Tuning a minibinder against an Aha1-like domain

The surface this binder covers combines one face of a helix with neighboring loops and strands, and offers a mix of aromatic, proline and charged side chains. It belongs to an activator of Hsp90 ATPase homologue 1/2-like C-terminal domain-containing protein from an uncultured bacterium. Every structure here is predicted, and changes in binding are judged by a model's score for the interface rather than by experiment.

Target: MKEFYLFAIIFSMSALSALPGYSQTASQLVHEGMVKAPVNDVWMAMTTKAGLESWMTAHAEIELKIGGVMKTQYDPKGTVDDATAIHNTILSYDPLNMLSFKVSKFPEQFPFPNAIKEMWTVMYFEAKGEKETFVRIVCSGFSANDESVKMREFFQHGNAHTLQELQKRFSEPKK

Starting binder, 63 residues: MTLEEMREVVKKADLSPILREVLEEILDIAEKIAKEKGGEDALDNYPFFRELRALIKEIAEEQ

Co-folded model of the target and the binder:
Amino acid sequence: MKEFYLFAIIFSMSALSALPGYSQTASQLVHEGMVKAPVNDVWMAMTTKAGLESWMTAHAEIELKIGGVMKTQYDPKGTVDDATAIHNTILSYDPLNMLSFKVSKFPEQFPFPNAIKEMWTVMYFEAKGEKETFVRIVCSGFSANDESVKMREFFQHGNAHTLQELQKRFSEPKK
Amino acid sequence: MTLEEMREVVKKADLSPILREVLEEILDIAEKIAKEKGGEDALDNYPFFRELRALIKEIAEEQ
């Protein structure tokens, strides 16, 4: 399975809801896998400008703090504040263990503009020895309304691809 | 992969009704963007389109 599944989905598909559990809820999306790297390397791949730019996006900026913003731009000629950029606001984090975030800016033409505002993501990292990390990605905040059901269906397939690209970053020769 | 090729894959594939509806709706949005922005090249700037294309490519490879 190849490349184009890639790079947008965890960050572009992640959402936060200030009111979890107050809408009709639907089941979470969960994607899990091993990444062939020490937990610190996987953490840095998610939480630094250079890390994000190594596998996910053309340009990134990130302020790792509660309420800080991870900004991503997939167009090499664009900026992290352009109309097509994606922002995720950091909800919480525990270094090397957990990062939680929610989409706070997305392109106007995004297909699920109301549903995405209710969704949020929690990534868990667990060291499995010195050279491997178990990653679990949980997207929550889905509901029974039509837009949310459609968004969940779309992301069920897309989040697997983003995890695969994180795995690829550490498993395949770069050159 | 052009939008026309993607539409053909979605039409022919054995998909659940919900997934087919979602992919068709996103393709409709993508066609509107391409028309407004002067071509399909503009679609690469949209993360949701990159995901759409990736999923449709996977579907095509499984068929």

The binder docks mainly through its second and fourth helices. Mutations always refer to the binder, and each design is built on, and compared with, the best design so far.

What does I26V do? Ile26, in helix 2, rests against the target's Pro111, Phe112 and Phe154.

Result: Predicted affinity is about the same. Valine loses Phe112 but keeps the other two, which suggests the extra carbon is dispensable. Ile26 stays.

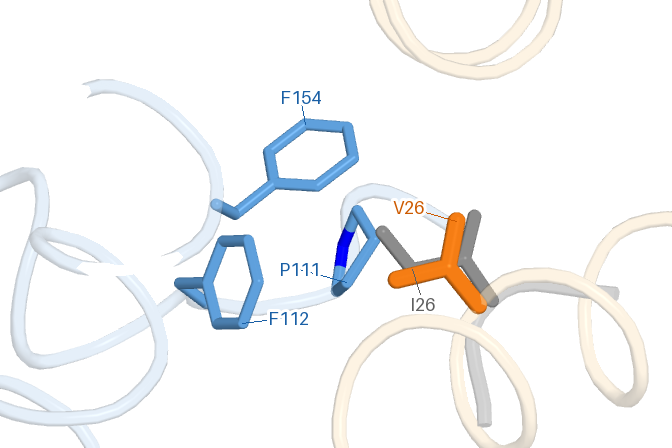
I26V beside target Pro111, Phe112 and Phe154, with the old side chain gray, the new one orange and target residues blue. Dashes in these pictures mark polar contacts in a single prediction; the text goes by what most predictions agree on, which may be fewer bonds.

What about R50G with E51S, both in helix 4? Arg50 lies against target Tyr74, while Glu51 touches Phe154 and Gly158 and hydrogen-bonds to the latter's backbone.

Result: Computed binding goes down. Gly50 has no stable contact, and Ser51 keeps only Phe154. Lost packing could be responsible, as could glycine's tendency to loosen a helix.

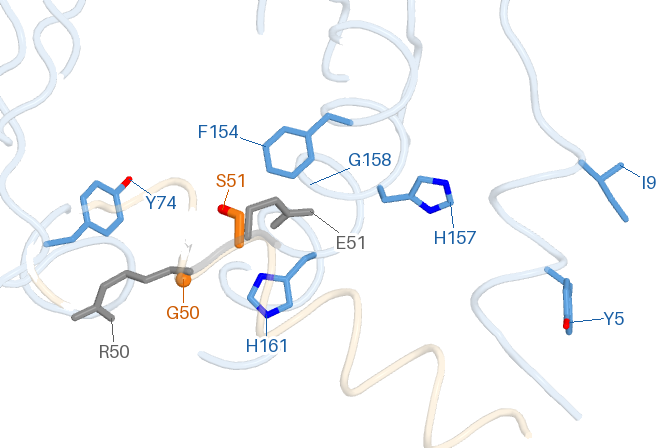
R50G and E51S with target Tyr74, Phe154 and Gly158.

How do I26Y and Y46I fare together? Ile26 meets the target's Pro111, Phe112 and Phe154, and Tyr46, in the loop before helix 4, meets Thr84, Pro107 and Gln109.

Result: The design is far inferior by the score, and the model cannot place it reliably. Tyrosine may crowd position 26, or isoleucine may fit the loop poorly.

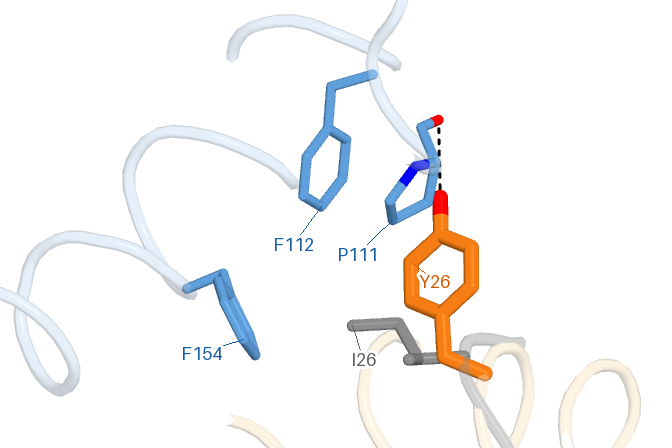
I26Y near target Pro111, Phe112 and Phe154.

What happens with V22A and L55S? Val22 in helix 2 contacts target Lys150 and Phe154, and Leu55 in helix 4 contacts His157.

Result: Predicted affinity decreases sharply, leaving no trustworthy binding arrangement. Both mutations remove hydrophobic bulk facing the target's helix, a plausible cause, though their shares are unknown.

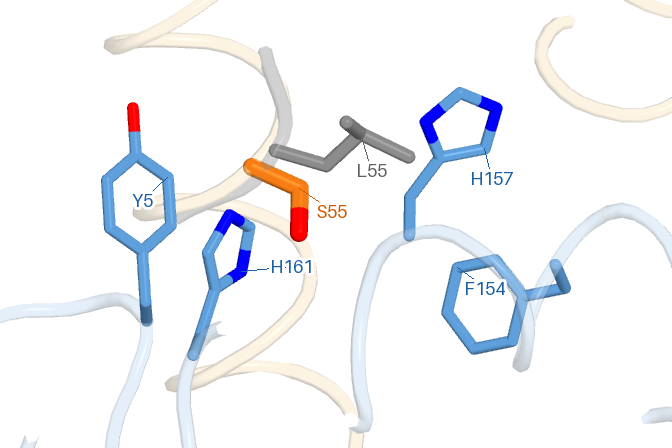
L55S, laid onto the earlier design's pose, with target Phe154, His157 and His161.

Do L19M and E58D matter? Leu19 in helix 2 sits against target Glu153 and His157, while Glu58 in helix 4 only grazes Tyr5 and His161.

Result: Computed binding holds steady. Methionine, similarly hydrophobic, keeps both of leucine's partners, and Asp58 gives up contacts that were already marginal. Neither is kept.

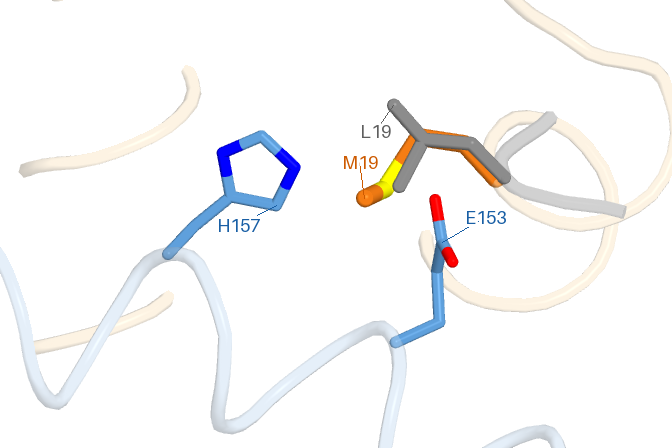
L19M with target Glu153 and His157.

What does E51A do alone? Glu51 touches target Phe154 and Gly158, with a hydrogen bond to the Gly158 backbone.

Result: The score shows no real change. Alanine retains only Phe154, so the hydrogen bond seems to add little. The earlier decline with R50G and E51S may therefore owe more to Gly50, although serine is not alanine.

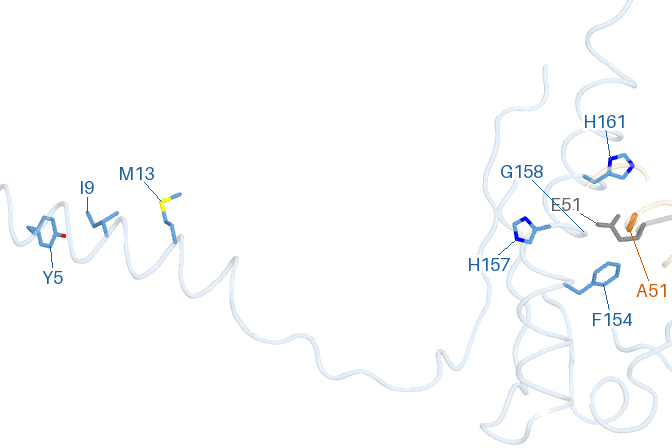
E51A with target Phe154, Gly158 and His161.

How about P47W? Pro47, at the start of helix 4, touches the target's Tyr74 and Ile86.

Result: Predicted affinity increases, making this the best design so far. Tryptophan keeps both contacts and reaches Phe110 and Phe155, probably filling hydrophobic space that proline leaves open. The binder also shifts, so that its Lys37 forms a salt bridge and its Tyr46 a hydrogen bond with target Glu108, while Tyr46 leaves Pro107 and Gln109.

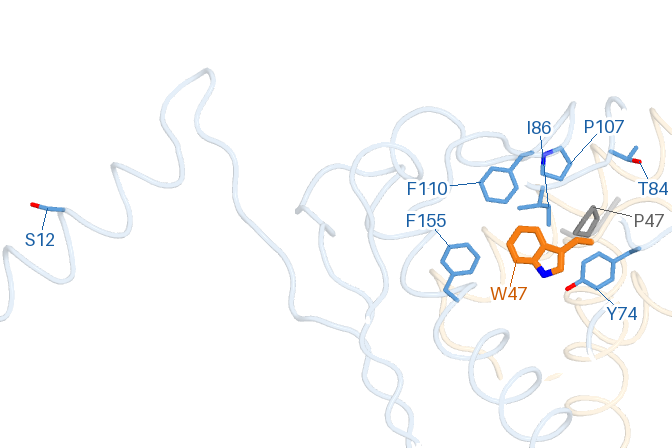
P47W among target Tyr74, Ile86, Phe110 and Phe155.

What comes of I18L with E51L? Ile18 in helix 2 contacts target Val149 and Glu153. Glu51 now touches Phe154 and hydrogen-bonds to His161.

Result: The pair is superior by the score, and both are carried forward. Leu18 keeps the same partners, and Leu51 lies against Phe154 and Gly158. Leucine may suit the flat patch beside a glycine better than a charged group does, but neither mutation is tested alone. Binder Glu36 also gains a hydrogen bond to target Gln109.

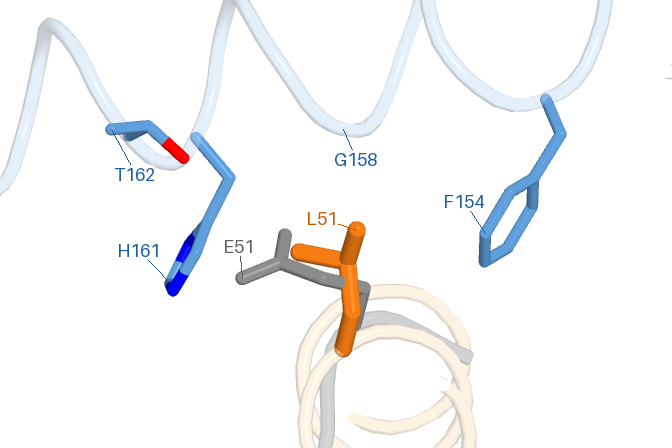
E51L with target Phe154, Gly158 and His161.

What do F49L and L55I do in helix 4? Phe49 has no lasting contact with the target, and Leu55 touches His157.

Result: Computed binding goes up, and both join the best design so far. Ile55 reaches Phe154 and Gly158 as well as His157, perhaps because its branch sits closer to the backbone. Leu49 stays off the interface but could contribute through the binder's own packing.

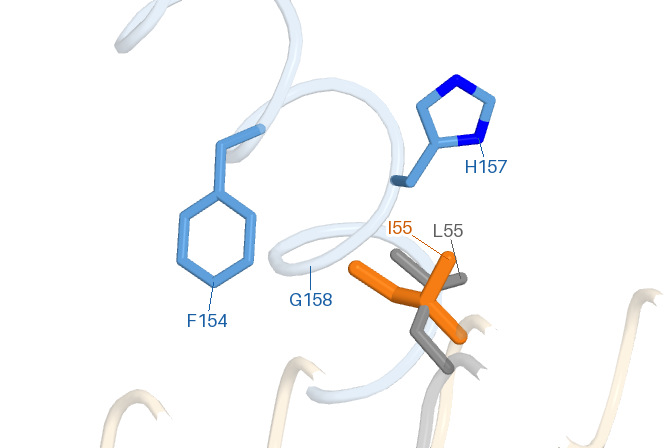
L55I with target Phe154, His157 and Gly158.

How does the binder respond to L18V and E21V in helix 2? Leu18 contacts target Val149 and Glu153, and Glu21 forms a salt bridge with Lys150.

Result: Predicted affinity barely moves, and neither is adopted. Val18 loses Val149, and Val21 only brushes Lys150. The salt bridge may be expendable because binder Glu25 pairs with the same lysine.

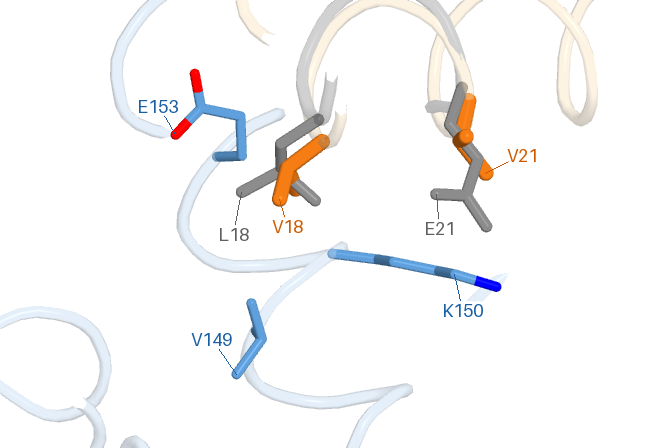
L18V and E21V with target Val149, Lys150 and Glu153.

What is the effect of E36I? Glu36, late in helix 2, hydrogen-bonds to target Gln109.

Result: The two designs are level by the score, so Glu36 stays. Isoleucine makes no consistent contact, suggesting that the bond is worth little.

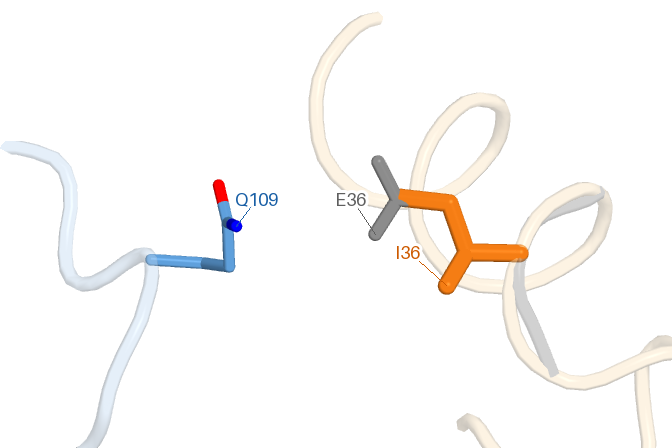
E36I near target Gln109.

What about E24Y with W47M? Glu24 in helix 2 has no regular target partner, while Trp47 contacts Tyr74, Ile86, Pro107, Phe110 and Phe155.

Result: Computed binding is essentially unchanged, and neither is kept. Tyr24 stays clear of the target. Met47 holds only Tyr74 and Ile86, as proline did, and the binder's bonds to Glu108 disappear while Tyr46 regains Pro107 and Gln109. The contacts do not explain why this matches tryptophan, but the ring appears optional at this stage.

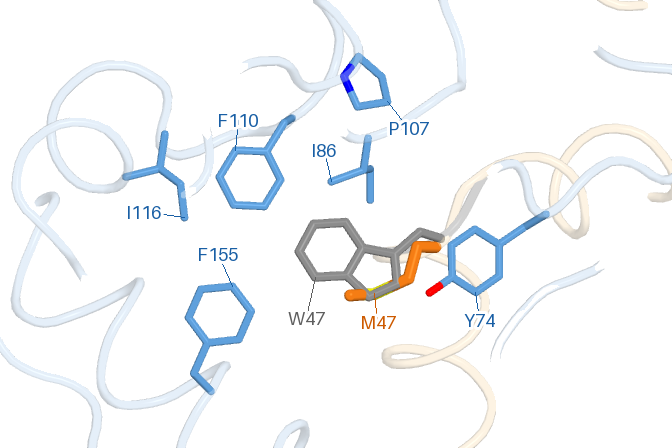
W47M among target Tyr74, Ile86, Pro107, Phe110 and Phe155.

Does N45R change anything? Asn45 in helix 3 touches and hydrogen-bonds to target Asp75.

Result: Predicted affinity stays about level, and Asn45 remains. Arginine still touches Asp75 but forms no salt bridge, and its backbone hydrogen-bonds to Thr84. One polar contact seems to replace another.

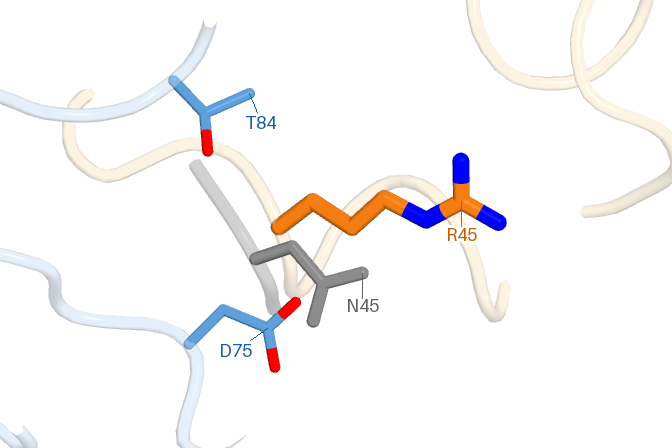
N45R with target Asp75 and Thr84.

How does I26V fare now, alongside D14N? Asp14 sits in a loop without steady target contact, and Ile26 still meets Pro111, Phe112 and Phe154.

Result: The score is much the same, so neither is retained. Asn14 finds no partner and Val26 keeps only Phe154, again suggesting that a smaller hydrophobic residue suffices.

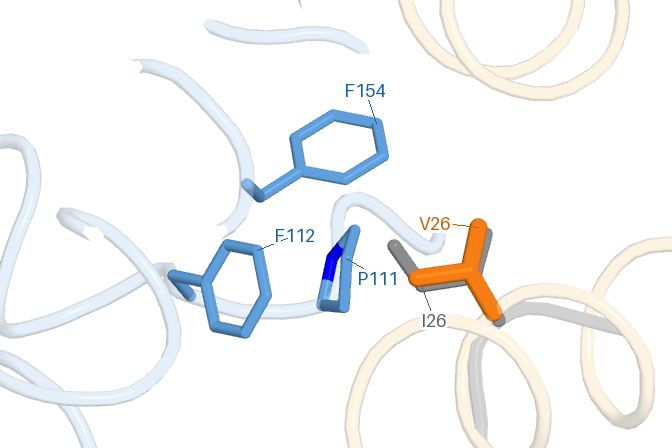
I26V beside target Pro111, Phe112 and Phe154.

What follows from L19N and V22P? Leu19 contacts target Glu153 and His157, and Val22 contacts Lys150, Glu153 and Phe154.

Result: Predicted affinity decreases. Asn19 just skims Glu153, and Pro22 keeps only Lys150. Lost hydrophobic packing is a likely cause, and proline, which cannot donate a backbone hydrogen bond, may also distort helix 2.

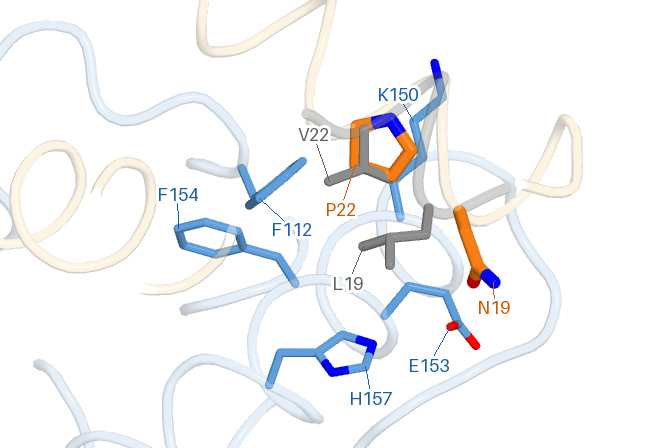
L19N and V22P with target Lys150, Glu153, Phe154 and His157.

What do I26L and Q63M bring? Ile26 rests on target Pro111, Phe112 and Phe154, while Gln63, at the binder's C-terminus, has no stable contact.

Result: Computed binding neither rises nor falls appreciably, and both are set aside. Leu26 keeps Pro111 and Phe154, and Met63 remains free. Position 26 appears to accept several aliphatic shapes.

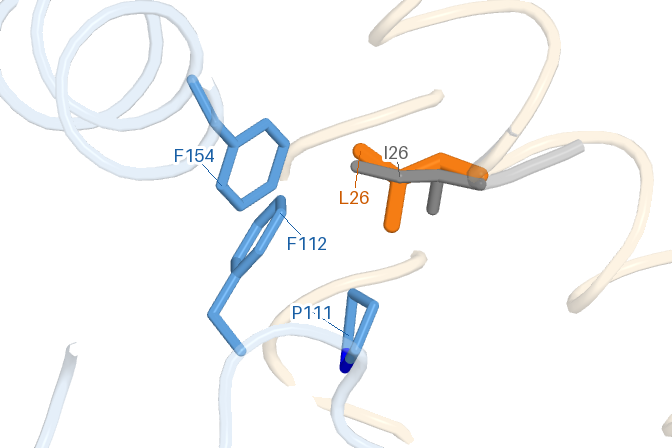
I26L beside target Pro111, Phe112 and Phe154.

What does I33V do? Ile33 in helix 2 leans on target Gln109.

Result: The design is comparable by the score, and Ile33 stays. Valine hardly reaches Gln109, and binder Glu36 loses its hydrogen bond there, another sign that these contacts are secondary.

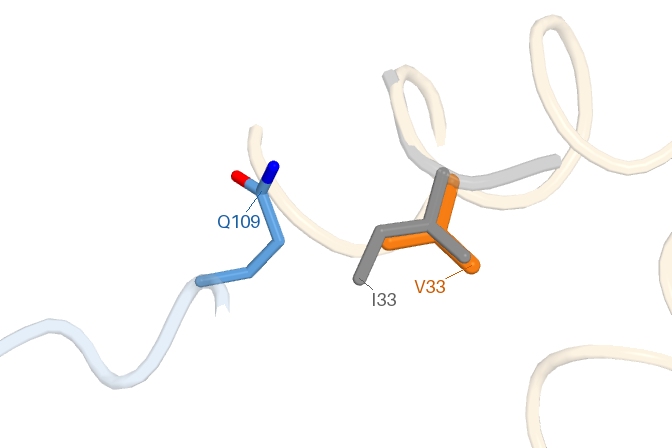
I33V near target Gln109.

How do E21P and F48R fare? Glu21 pairs with target Lys150. Phe48 in helix 4 nestles among Pro107, Gln109, Phe110, Pro111 and Phe154.

Result: Computed binding goes down steeply, and no dependable complex emerges. Arginine would bring a charge into a largely hydrophobic site, and proline could disrupt helix 2. Either might be enough, whereas the lost salt bridge is a weaker explanation, given the design containing E21V.

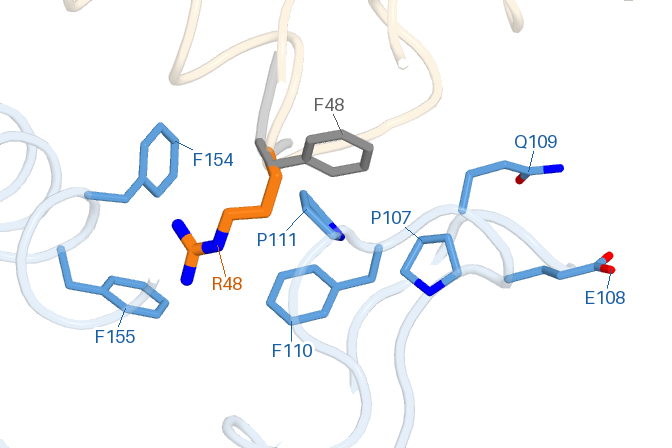
F48R with target Pro107, Gln109, Phe110, Pro111 and Phe154.

What happens with L18P and Y46A? Leu18 contacts target Val149 and Glu153, while Tyr46 touches Thr84 and hydrogen-bonds to Glu108.

Result: The pair is inferior by the score. Pro18 keeps only Glu153, and Ala46 scarcely reaches Thr84 and Pro107. Binder Val22 also slips off Phe154. Losing Val149 and the Glu108 bond was tolerated before, so the missing tyrosine ring or proline's effect on the backbone seems the likelier cause.

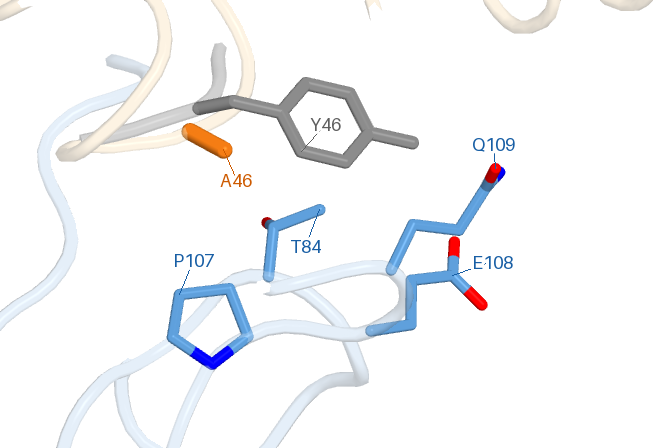
Y46A with target Thr84, Pro107 and Glu108.

The best design overall carries I18L, P47W, F49L, E51L and L55I. Its predicted affinity is far above that of the start, and the model is confident in its interface.

Final binder: MTLEEMREVVKKADLSPLLREVLEEILDIAEKIAKEKGGEDALDNYWFLRLLRAIIKEIAEEQ

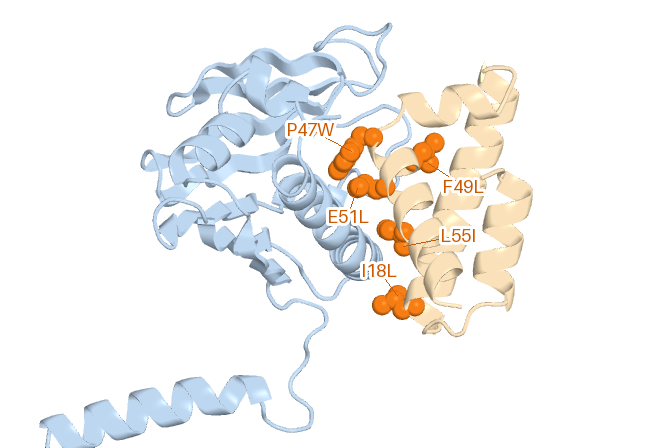
The final complex, with the target pale blue, the binder pale orange and side chains that differ from the start as orange spheres.

The predictions favor hydrophobic cover around the target's Phe154, supplied by binder Val22, Ile26, Phe48, Leu51 and Ile55. Position 26 accepts isoleucine, valine or leucine, and position 19 takes leucine or methionine against target Glu153 and His157. At position 47, facing target Tyr74 and Ile86, tryptophan is favored over proline, and methionine appears to serve too. Binder Tyr46 and Arg50 are worth retaining, though the evidence comes only from paired mutations.

Polar contacts with target Lys150, Gln109 and Glu108 look more negotiable. The predictions disfavor designs with proline in helix 2, glycine at 50, arginine at 48, tyrosine at 26, or small or polar replacements at 19, 22 and 55. Each of those came with a second mutation, so they are cautions rather than isolated effects.